Interviewer: What chemical problem does this site pose for a binder?

Designer: The target is aspartate 1-decarboxylase 2 from Phyllobacteriaceae. Its strands and loops mix hydrophobic side chains with acidic and basic ones, so our nanobody faces a surface where greasy and charged groups lie close together. Everything said here about structures and binding comes from computation, not measurement.

Interviewer: The target sequence is: MRKIVAGKLHGIHVTEANLDYHGSITLDPDHCEEAGILPMEFVEIWNKNSGARISTYVILGERGSRCCILNGAAARTCQPGDQIIVCNSIYLDEAHITSLKPRIVTFDQDNNILDRLSYSVDLDPDGRYCFSILDEADEALAIPALVSGA

The starting nanobody, numbered sequentially along its chain, is: EVQLLESGGGEVQPGGSLRLSCAASGFALRLFSMSWYRQAPGKQREWVSTIGRMGRTSYAESVKGRFTISRDNAKNTLYLQMSSLRAEDTAVYYCATDDLLSDGSSGGDGADYWGQGTLVTVKP

The two are predicted to dock like this:
């Protein structure tokens, strides 16, 4: 069993930080459904503004609100207006990695959805893993060396 | 190599207009969401506008109705048409895009790749 990324809210904006509530992240159910994130599931939260990384569990806010609320101790690491990445994972037999198709959802400043994408892992004719990012029509994006550190 | 190069900045009278350009190389900008940010002297960099892959646009409240983001896929170029310019619009303007594979560890103002910026000065 391998821990594999399953879904991702990429660049969602924190709408509230509430220190006086139980530790959690409150998300719009519409956004959760788009990325395949379940209520009560633990998620990794990566703050693009501060660099902070935390984990907490998901509770549901009002559908259609576009909320992203950090509660309790999680609120100490995030401020309203911060961009964060919310990522869940699944434990998966490696034989199934080519069928997973993790969903990635990106956002504007008001937490409207900009793009719906997926990660794809495939095998080439030589049996080597290939990685791509697909759009809604399952067409691969041209992935430049954006992540290259070279 | 990914590069973003802004141009079109300059001095302008209040109420005037400018069009900024951001030439992208090393990737096809039509396939990514693209943003403009600005930074006034002594201030934090602030978000101005975003155009998504499917063409949805969004704007900061301070520029809504005055600025228009667009792109030309044939020229691989992002634009910001600015009109009704005010003194508070004086800033260095940056184009930016996100790395979908980022884990957020680099820290910053919400984008992973940045241009060098172009200065816009609105005369008092």
């Amino acid at each position: 069993m391998r821990k594999i990324v399953a879904g991702k809210l990429h660049g969602i904006h924190v709408t509230e930080a509430n220190l006086d509530y139980h530790g959690s992240i409150t998300l719009d159910p519409d956004h959760c459904e788009e990325a395949g994130i379940l209520p009560m599931e633990f998620v990794e939260i990566w703050n693009k503004n501060s660099g902070a990384r935390i984990s907490t569990y998901v509770i549901l806010g009002e559908r259609g609100s576009r909320c992203c609320i950090l509660n309790g101790a999680a609120a100490r690491t995030c401020q309203p207006g911060d961009q964060i990445i919310v990522c869940n994972s699944i434990y998966l037999d490696e034989a199934h990695i080519t069928s997973l198709k993790p969903r990635i959802v990106t956002f504007d400043q008001d937490n409207n959805i900009l793009d719906r994408l997926s990660y794809s892992v495939d095998l080439d004719p030589d049996g080597r893993y290939c990685f791509s990012i697909l759009d809604e029509a399952d067409e691969a994006l041209a992935i430049p060396a954006l992540v290259s550190g070279a | 190599e990914v590069q973003l190069l802004e141009s079109g900045g300059g001095e302008v009278q209040p109420g005037g207009s400018l069009r900024l350009s951001c030439a992208a190389s090393g990737f096809a900008l039509r396939l990514f969401s693209m943003s403009w940010y600005r930074q006034a002297p002594g201030k934090q960099r602030e978000w101005v506008s975003t155009i998504g892959r499917m063409g949805r646009t969004s704007y900061a409240e301070s520029v809504k109705g005055r600025f228009t983001i667009s792109r030309d896929n044939a020229k691989n170029t992002l634009y910001l048409q600015m009109s009704s310019l005010r003194a508070e619009d004086t800033a260095v303007y940056y184009c930016a895009t996100d790395d979908l594979l980022s884990d957020g560890s680099s820290g910053g103002d919400g984008a992973d790749y940045w241009g060098q910026g172009t200065l816009v000065t609105v005369k008092p």

What happens with glycine 52 to glutamate, in the binder's CDR2?

Designer: Predicted affinity is lower than for the start. Neither design settles into a reliable binding pose, so contacts cannot explain the difference.

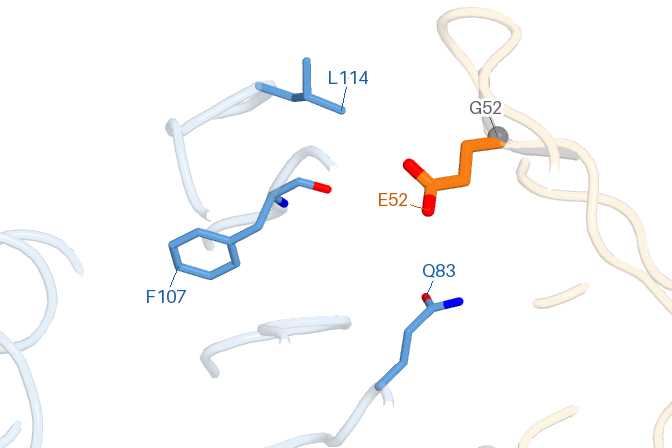
Glycine 52 to glutamate, with the old binder laid onto the new pose, showing the old residue in gray, the new in orange, and target Gln83, Phe107 and Leu114 in blue. These views use one predicted model apiece and draw its polar contacts as dashes; a bond that most other predictions lack is treated as absent in the text.

Interviewer: And glycine 52 to threonine with arginine 56 to tyrosine, both in CDR2?

Designer: Computed binding goes down, and the start remains the running best. The placement is again uncertain, and the two substitutions cannot be judged separately.

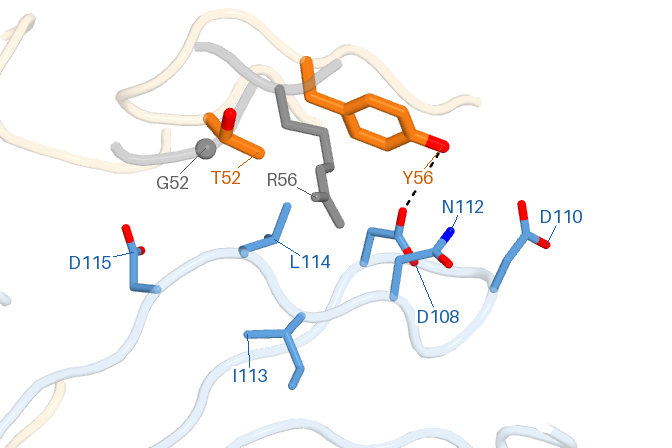
Glycine 52 to threonine and arginine 56 to tyrosine, with target Asp108, Ile113, Leu114 and Asp115.

Interviewer: What about serine 33 to aspartate, in CDR1?

Designer: Predicted affinity is higher, making this mutant the running best. There is now a credible pose, in which binder Asp33 hydrogen-bonds to target Thr106. That bond may help position the nanobody, although it comes with a possible cost: the new carboxylate sits near the target's negative Asp115.

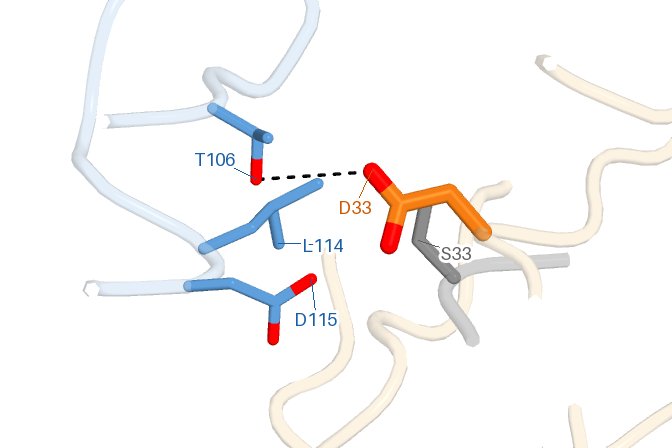
Serine 33 to aspartate, with target Thr106, Leu114 and Asp115.

Interviewer: In CDR3, how do aspartate 98 to serine and glycine 108 to proline fare together?

Designer: Computed binding drops sharply, and no dependable pose remains. Binder Asp98 otherwise hydrogen-bonds to target His10 and forms a salt bridge with target Lys48, whose backbone pairs with that of binder Gly108. Serine lacks the charge, while proline restricts the backbone and has no amide hydrogen. Either could be responsible.

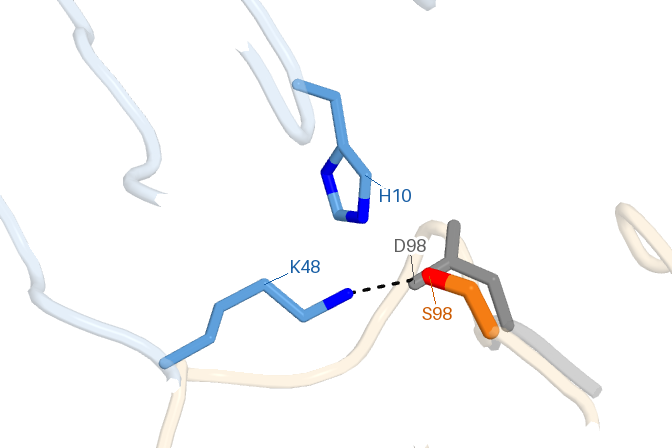
Aspartate 98 to serine, with target His10 and Lys48.

Interviewer: What does methionine 54 to lysine do in CDR2?

Designer: It lowers predicted affinity. Binder Met54 rests against target Asp135 and makes a backbone hydrogen bond to target Asp115. Lysine trades these for a salt bridge with target Glu136. Some new packing appears elsewhere, but binder Arg53 loses its backbone bond to target Asp115, and binder Ser58 its bond to target Asp108. The new charge pair apparently does not repay those losses.

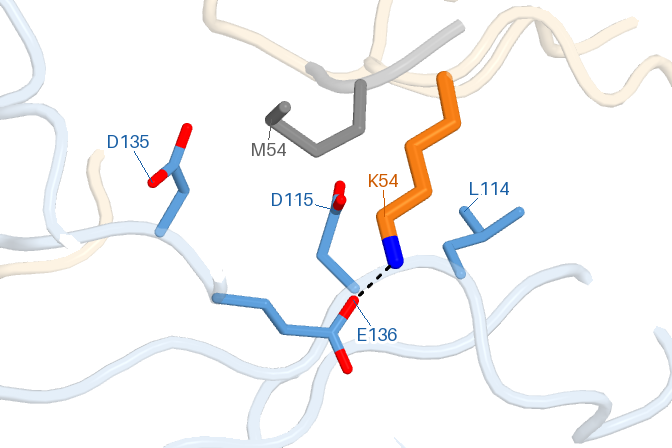
Methionine 54 to lysine, with target Leu114, Asp115, Asp135 and Glu136.

Interviewer: Suppose we combine aspartate 33 to arginine in CDR1 with leucine 100 to glutamine in CDR3?

Designer: Predicted affinity is far lower, with no trustworthy placement. In the running best, binder Leu100 nestles against target His10, Ile104 and Ile133, and its backbone bonds to target Lys8. Polar glutamine probably suits that largely hydrophobic patch poorly. Arginine might complement target Asp115, but it is bulky and replaces the partner of target Thr106. This mutant cannot separate those effects.

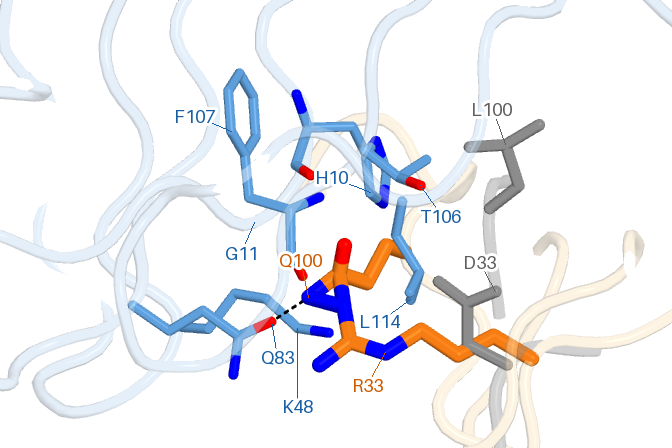
Aspartate 33 to arginine and leucine 100 to glutamine, with target His10, Lys48, Thr106 and Leu114.

Interviewer: And serine 58 to threonine, in CDR2?

Designer: Computed binding goes down, and the pose becomes uncertain. Binder Ser58 lies against target Asp108 and hydrogen-bonds to it. Threonine keeps the hydroxyl, so its extra methyl may crowd the contact or turn the hydroxyl away.

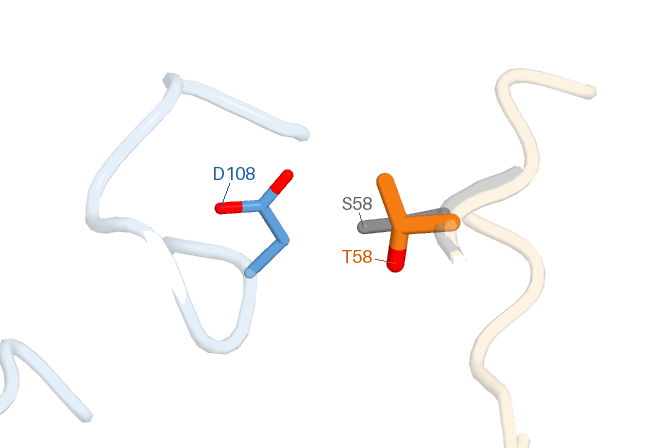
Serine 58 to threonine, with target Asp108.

Interviewer: What if methionine 54 to lysine comes with glycine 104 to serine, in CDR3?

Designer: The pair gives much lower predicted affinity and no reliable pose. Binder Gly104 only grazes target Asn47, Lys48, Gly51 and Ile85. Since Lys54 alone costs less, serine probably adds to the damage, perhaps because the loop needs glycine's small size or flexibility.

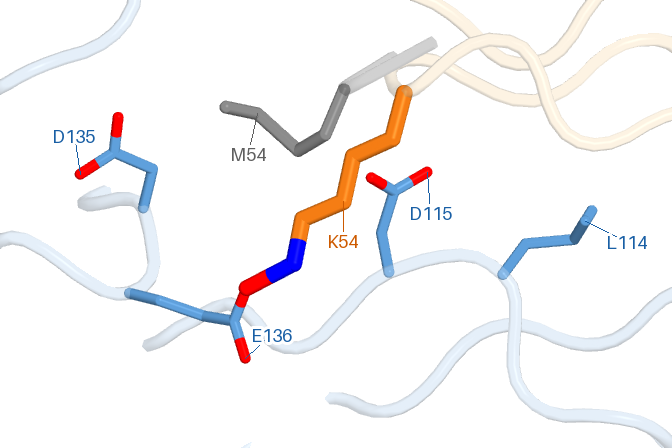
Methionine 54 to lysine in the double mutant, with target Leu114, Asp115, Asp135 and Glu136.

Interviewer: How does glycine 52 to isoleucine compare with the running best?

Designer: Computed binding falls steeply. Binder Gly52 sits in light contact with target Leu114 and Asp115. A neighbouring leucine might seem to invite a hydrophobic partner, but the mutant has no convincing pose, suggesting there is little room for a branched side chain.

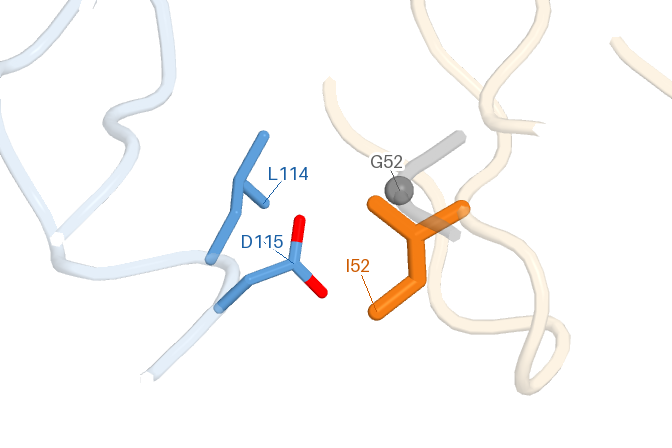
Glycine 52 to isoleucine, with target Leu114 and Asp115.

Interviewer: What about leucine 101 to isoleucine, in CDR3?

Designer: Predicted affinity is far lower, and the binder can no longer be placed reliably. Its Leu101 lies against the aromatic rings of target Tyr119 and Phe131. Isoleucine has the same size and similar hydrophobicity but branches nearer the backbone, so shape appears to matter here.

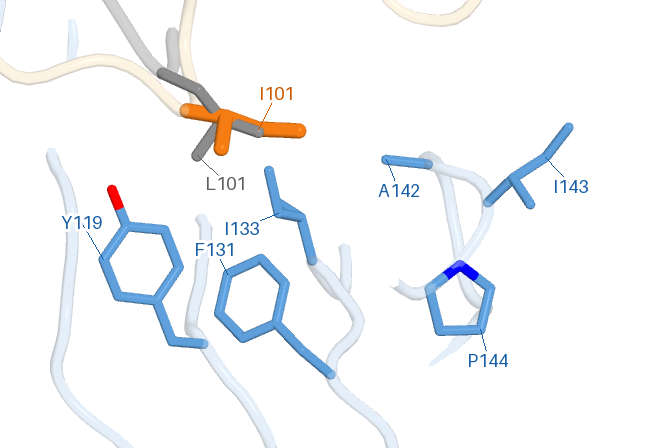
Leucine 101 to isoleucine, with target Tyr119, Phe131, Ile133 and Pro144.

Interviewer: And glycine 110 to glutamate, in the same loop?

Designer: Computed binding goes down a long way, leaving the pose unresolved. Binder Gly110 makes a backbone hydrogen bond to target Lys48. Glutamate could in principle pair with that lysine, but adding a side chain may disturb the backbone geometry that the existing bond needs.

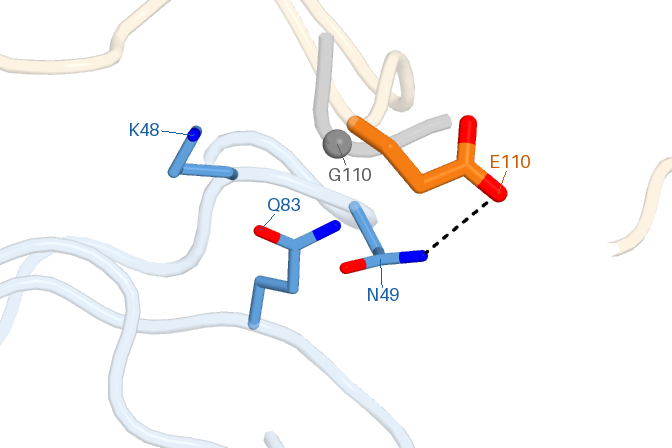
Glycine 110 to glutamate, with target Lys48, Asn49 and Gln83.

Interviewer: Also in CDR3, what comes of glycine 107 to glutamine with glycine 108 to tyrosine?

Designer: Predicted affinity is essentially unchanged, and the pair is not kept. Binder Gly107 skims the target from Lys48 to Gly51, and binder Gly108 bonds to the Lys48 backbone. Both replacements merely brush that lysine. These positions seem to tolerate bulk without profiting from it, and that backbone bond looks dispensable in this mutant.

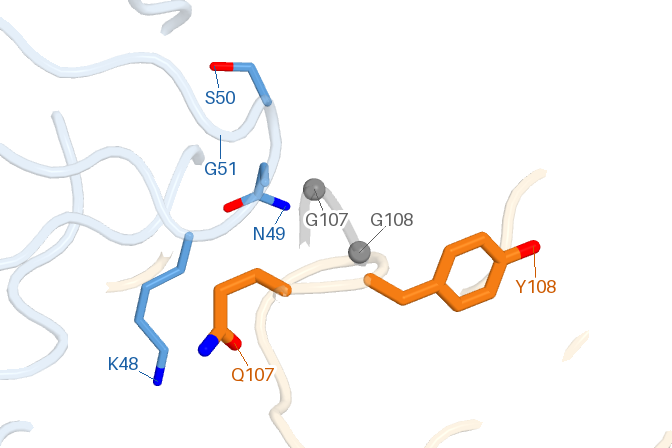
Glycine 107 to glutamine and glycine 108 to tyrosine, with target Lys48, Asn49, Ser50 and Gly51.

Interviewer: What does phenylalanine 27 to tyrosine do in CDR1?

Designer: Computed binding goes up, so Tyr27 joins Asp33 in the running best. Neither ring has a steady contact with the target at this stage. A backbone hydrogen bond appears between binder Gly110 and target Gln83, so the effect may be indirect, but the contacts do not show how the added hydroxyl helps.

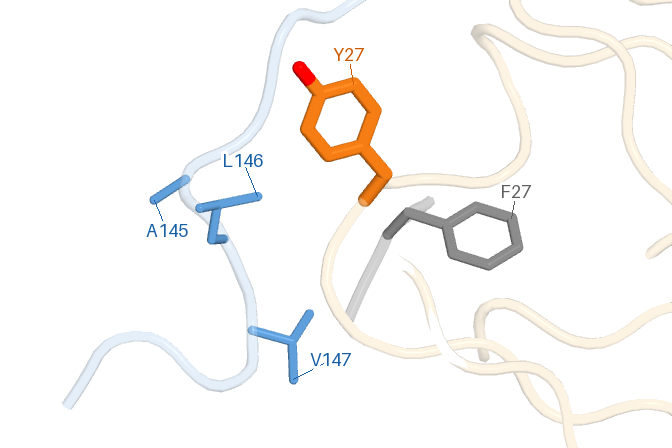
Phenylalanine 27 to tyrosine, with target Ala145, Leu146 and Val147.

Interviewer: On that background, how does glycine 52 to valine fare?

Designer: Predicted affinity is much lower, without a credible pose. Binder Gly52 still lies just against target Leu114 and Asp115 in the running best. Glutamate, isoleucine, valine and the pair containing threonine all lose ground, which suggests a need for glycine's minimal size or backbone freedom.

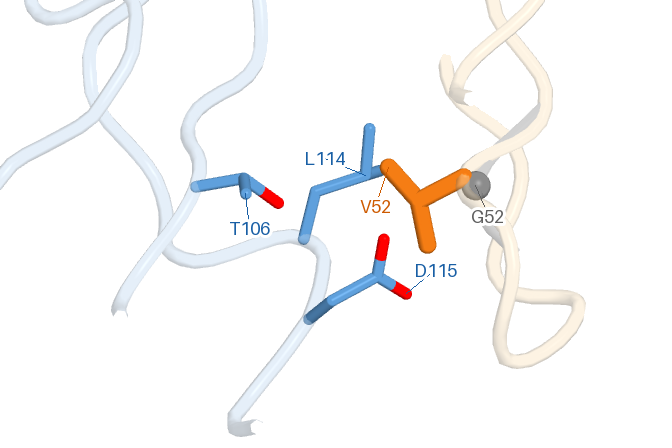
Glycine 52 to valine, with the mutant laid onto the earlier design's pose, beside target Thr106, Leu114 and Asp115.

Interviewer: And leucine 31 to alanine, in CDR1?

Designer: That brings computed binding down. Binder Leu31 leans on target Leu141 and Ala142, whereas alanine has no lasting contact. Binder Tyr27 and Thr50 gain packing against target Pro144 and Leu114, respectively. However, binder Arg53 loses its salt bridge with target Asp115, and binder Asp98 and Asp99 lose hydrogen bonds to target His10. The longer side chain may help seat the other loops.

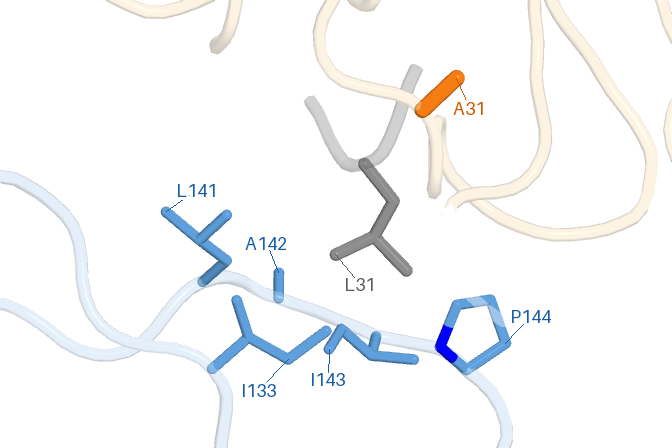
Leucine 31 to alanine, with target Ile133, Leu141, Ala142 and Pro144.

Interviewer: What about aspartate 33 to threonine in CDR1, with alanine 111 to methionine in CDR3?

Designer: Predicted affinity is higher, and both substitutions are kept. Binder Thr33 lightly touches target Thr106 and Leu114, without placing a negative charge beside target Asp115. Binder Met111 just reaches target Gln83, where alanine has no steady contact.

Hydrogen bonds also appear from binder Arg56, Ser106 and Asp109 to target Ile113, Lys48 and Gln83, respectively, and binder Arg56 no longer sits near the like charge of target Arg116. Against that, binder Arg53 loses its salt bridge with target Asp115, and binder Asp99 its backbone bond to target His10. Reduced repulsion is a plausible explanation, but neither substitution can take the credit alone.

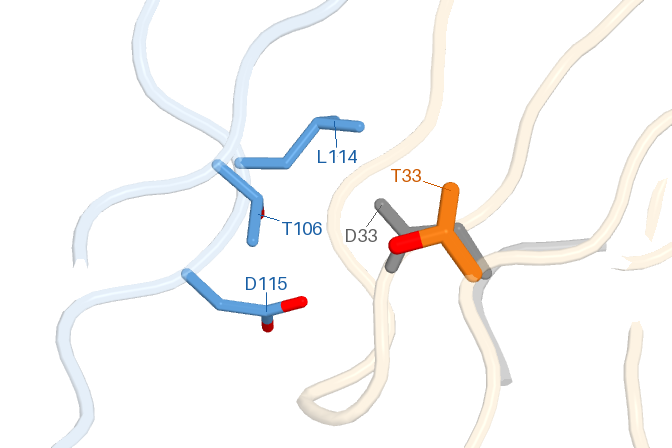
Aspartate 33 to threonine, with target Thr106, Leu114 and Asp115.

Interviewer: Which design ranks highest overall?

Designer: That last mutant, which differs from the start by phenylalanine 27 to tyrosine, serine 33 to threonine and alanine 111 to methionine. Its predicted affinity is far higher than the start's, and its interface is modelled with confidence.

Its sequence is: EVQLLESGGGEVQPGGSLRLSCAASGYALRLFTMSWYRQAPGKQREWVSTIGRMGRTSYAESVKGRFTISRDNAKNTLYLQMSSLRAEDTAVYYCATDDLLSDGSSGGDGMDYWGQGTLVTVKP

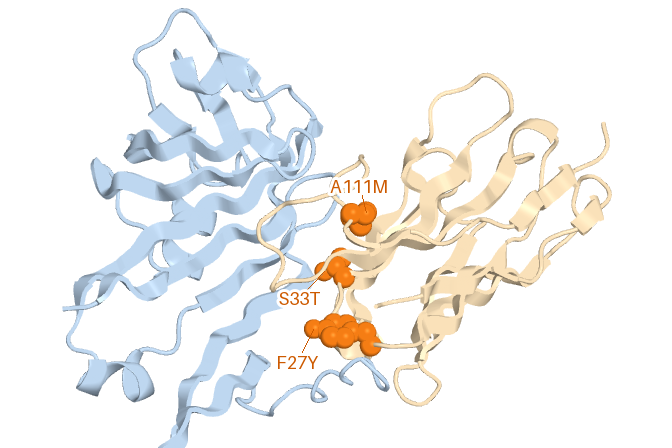
The final complex, with the target in pale blue, the binder in pale orange, and side chains that differ from the start as orange spheres.

Interviewer: So what does this target want from a binder?

Designer: The predictions favor a CDR3 that combines well-fitted hydrophobic residues with acids. Binder Leu100 covers target His10, Ile104 and Ile133, while binder Leu101 meets target Tyr119 and Phe131. Binder Asp98 and Asp112 form salt bridges with target Lys48, and binder Asp103 pairs with the target's Arg53.

In CDR2, they favor hydrogen bonding: the backbones of binder Arg53 and Met54 to target Asp115, binder Arg56 to the backbone of target Ile113, and the small binder Ser58 to target Asp108. In CDR1, they favor leucine at 31 and tyrosine at 27, which in the final model rests on target Pro144. Neutral Thr33 is preferred to aspartate, at least alongside Met111. The binder's framework Trp47 adds packing against target Gln109.

They argue against adding side chains at binder Gly52, putting glutamate at 110 or lysine at 54, and introducing branching next to the backbone at 58 or 101. Binder Gly104 is probably best left alone too. At this site, a substitution that looks conservative or offers a salt bridge can still lower predicted affinity.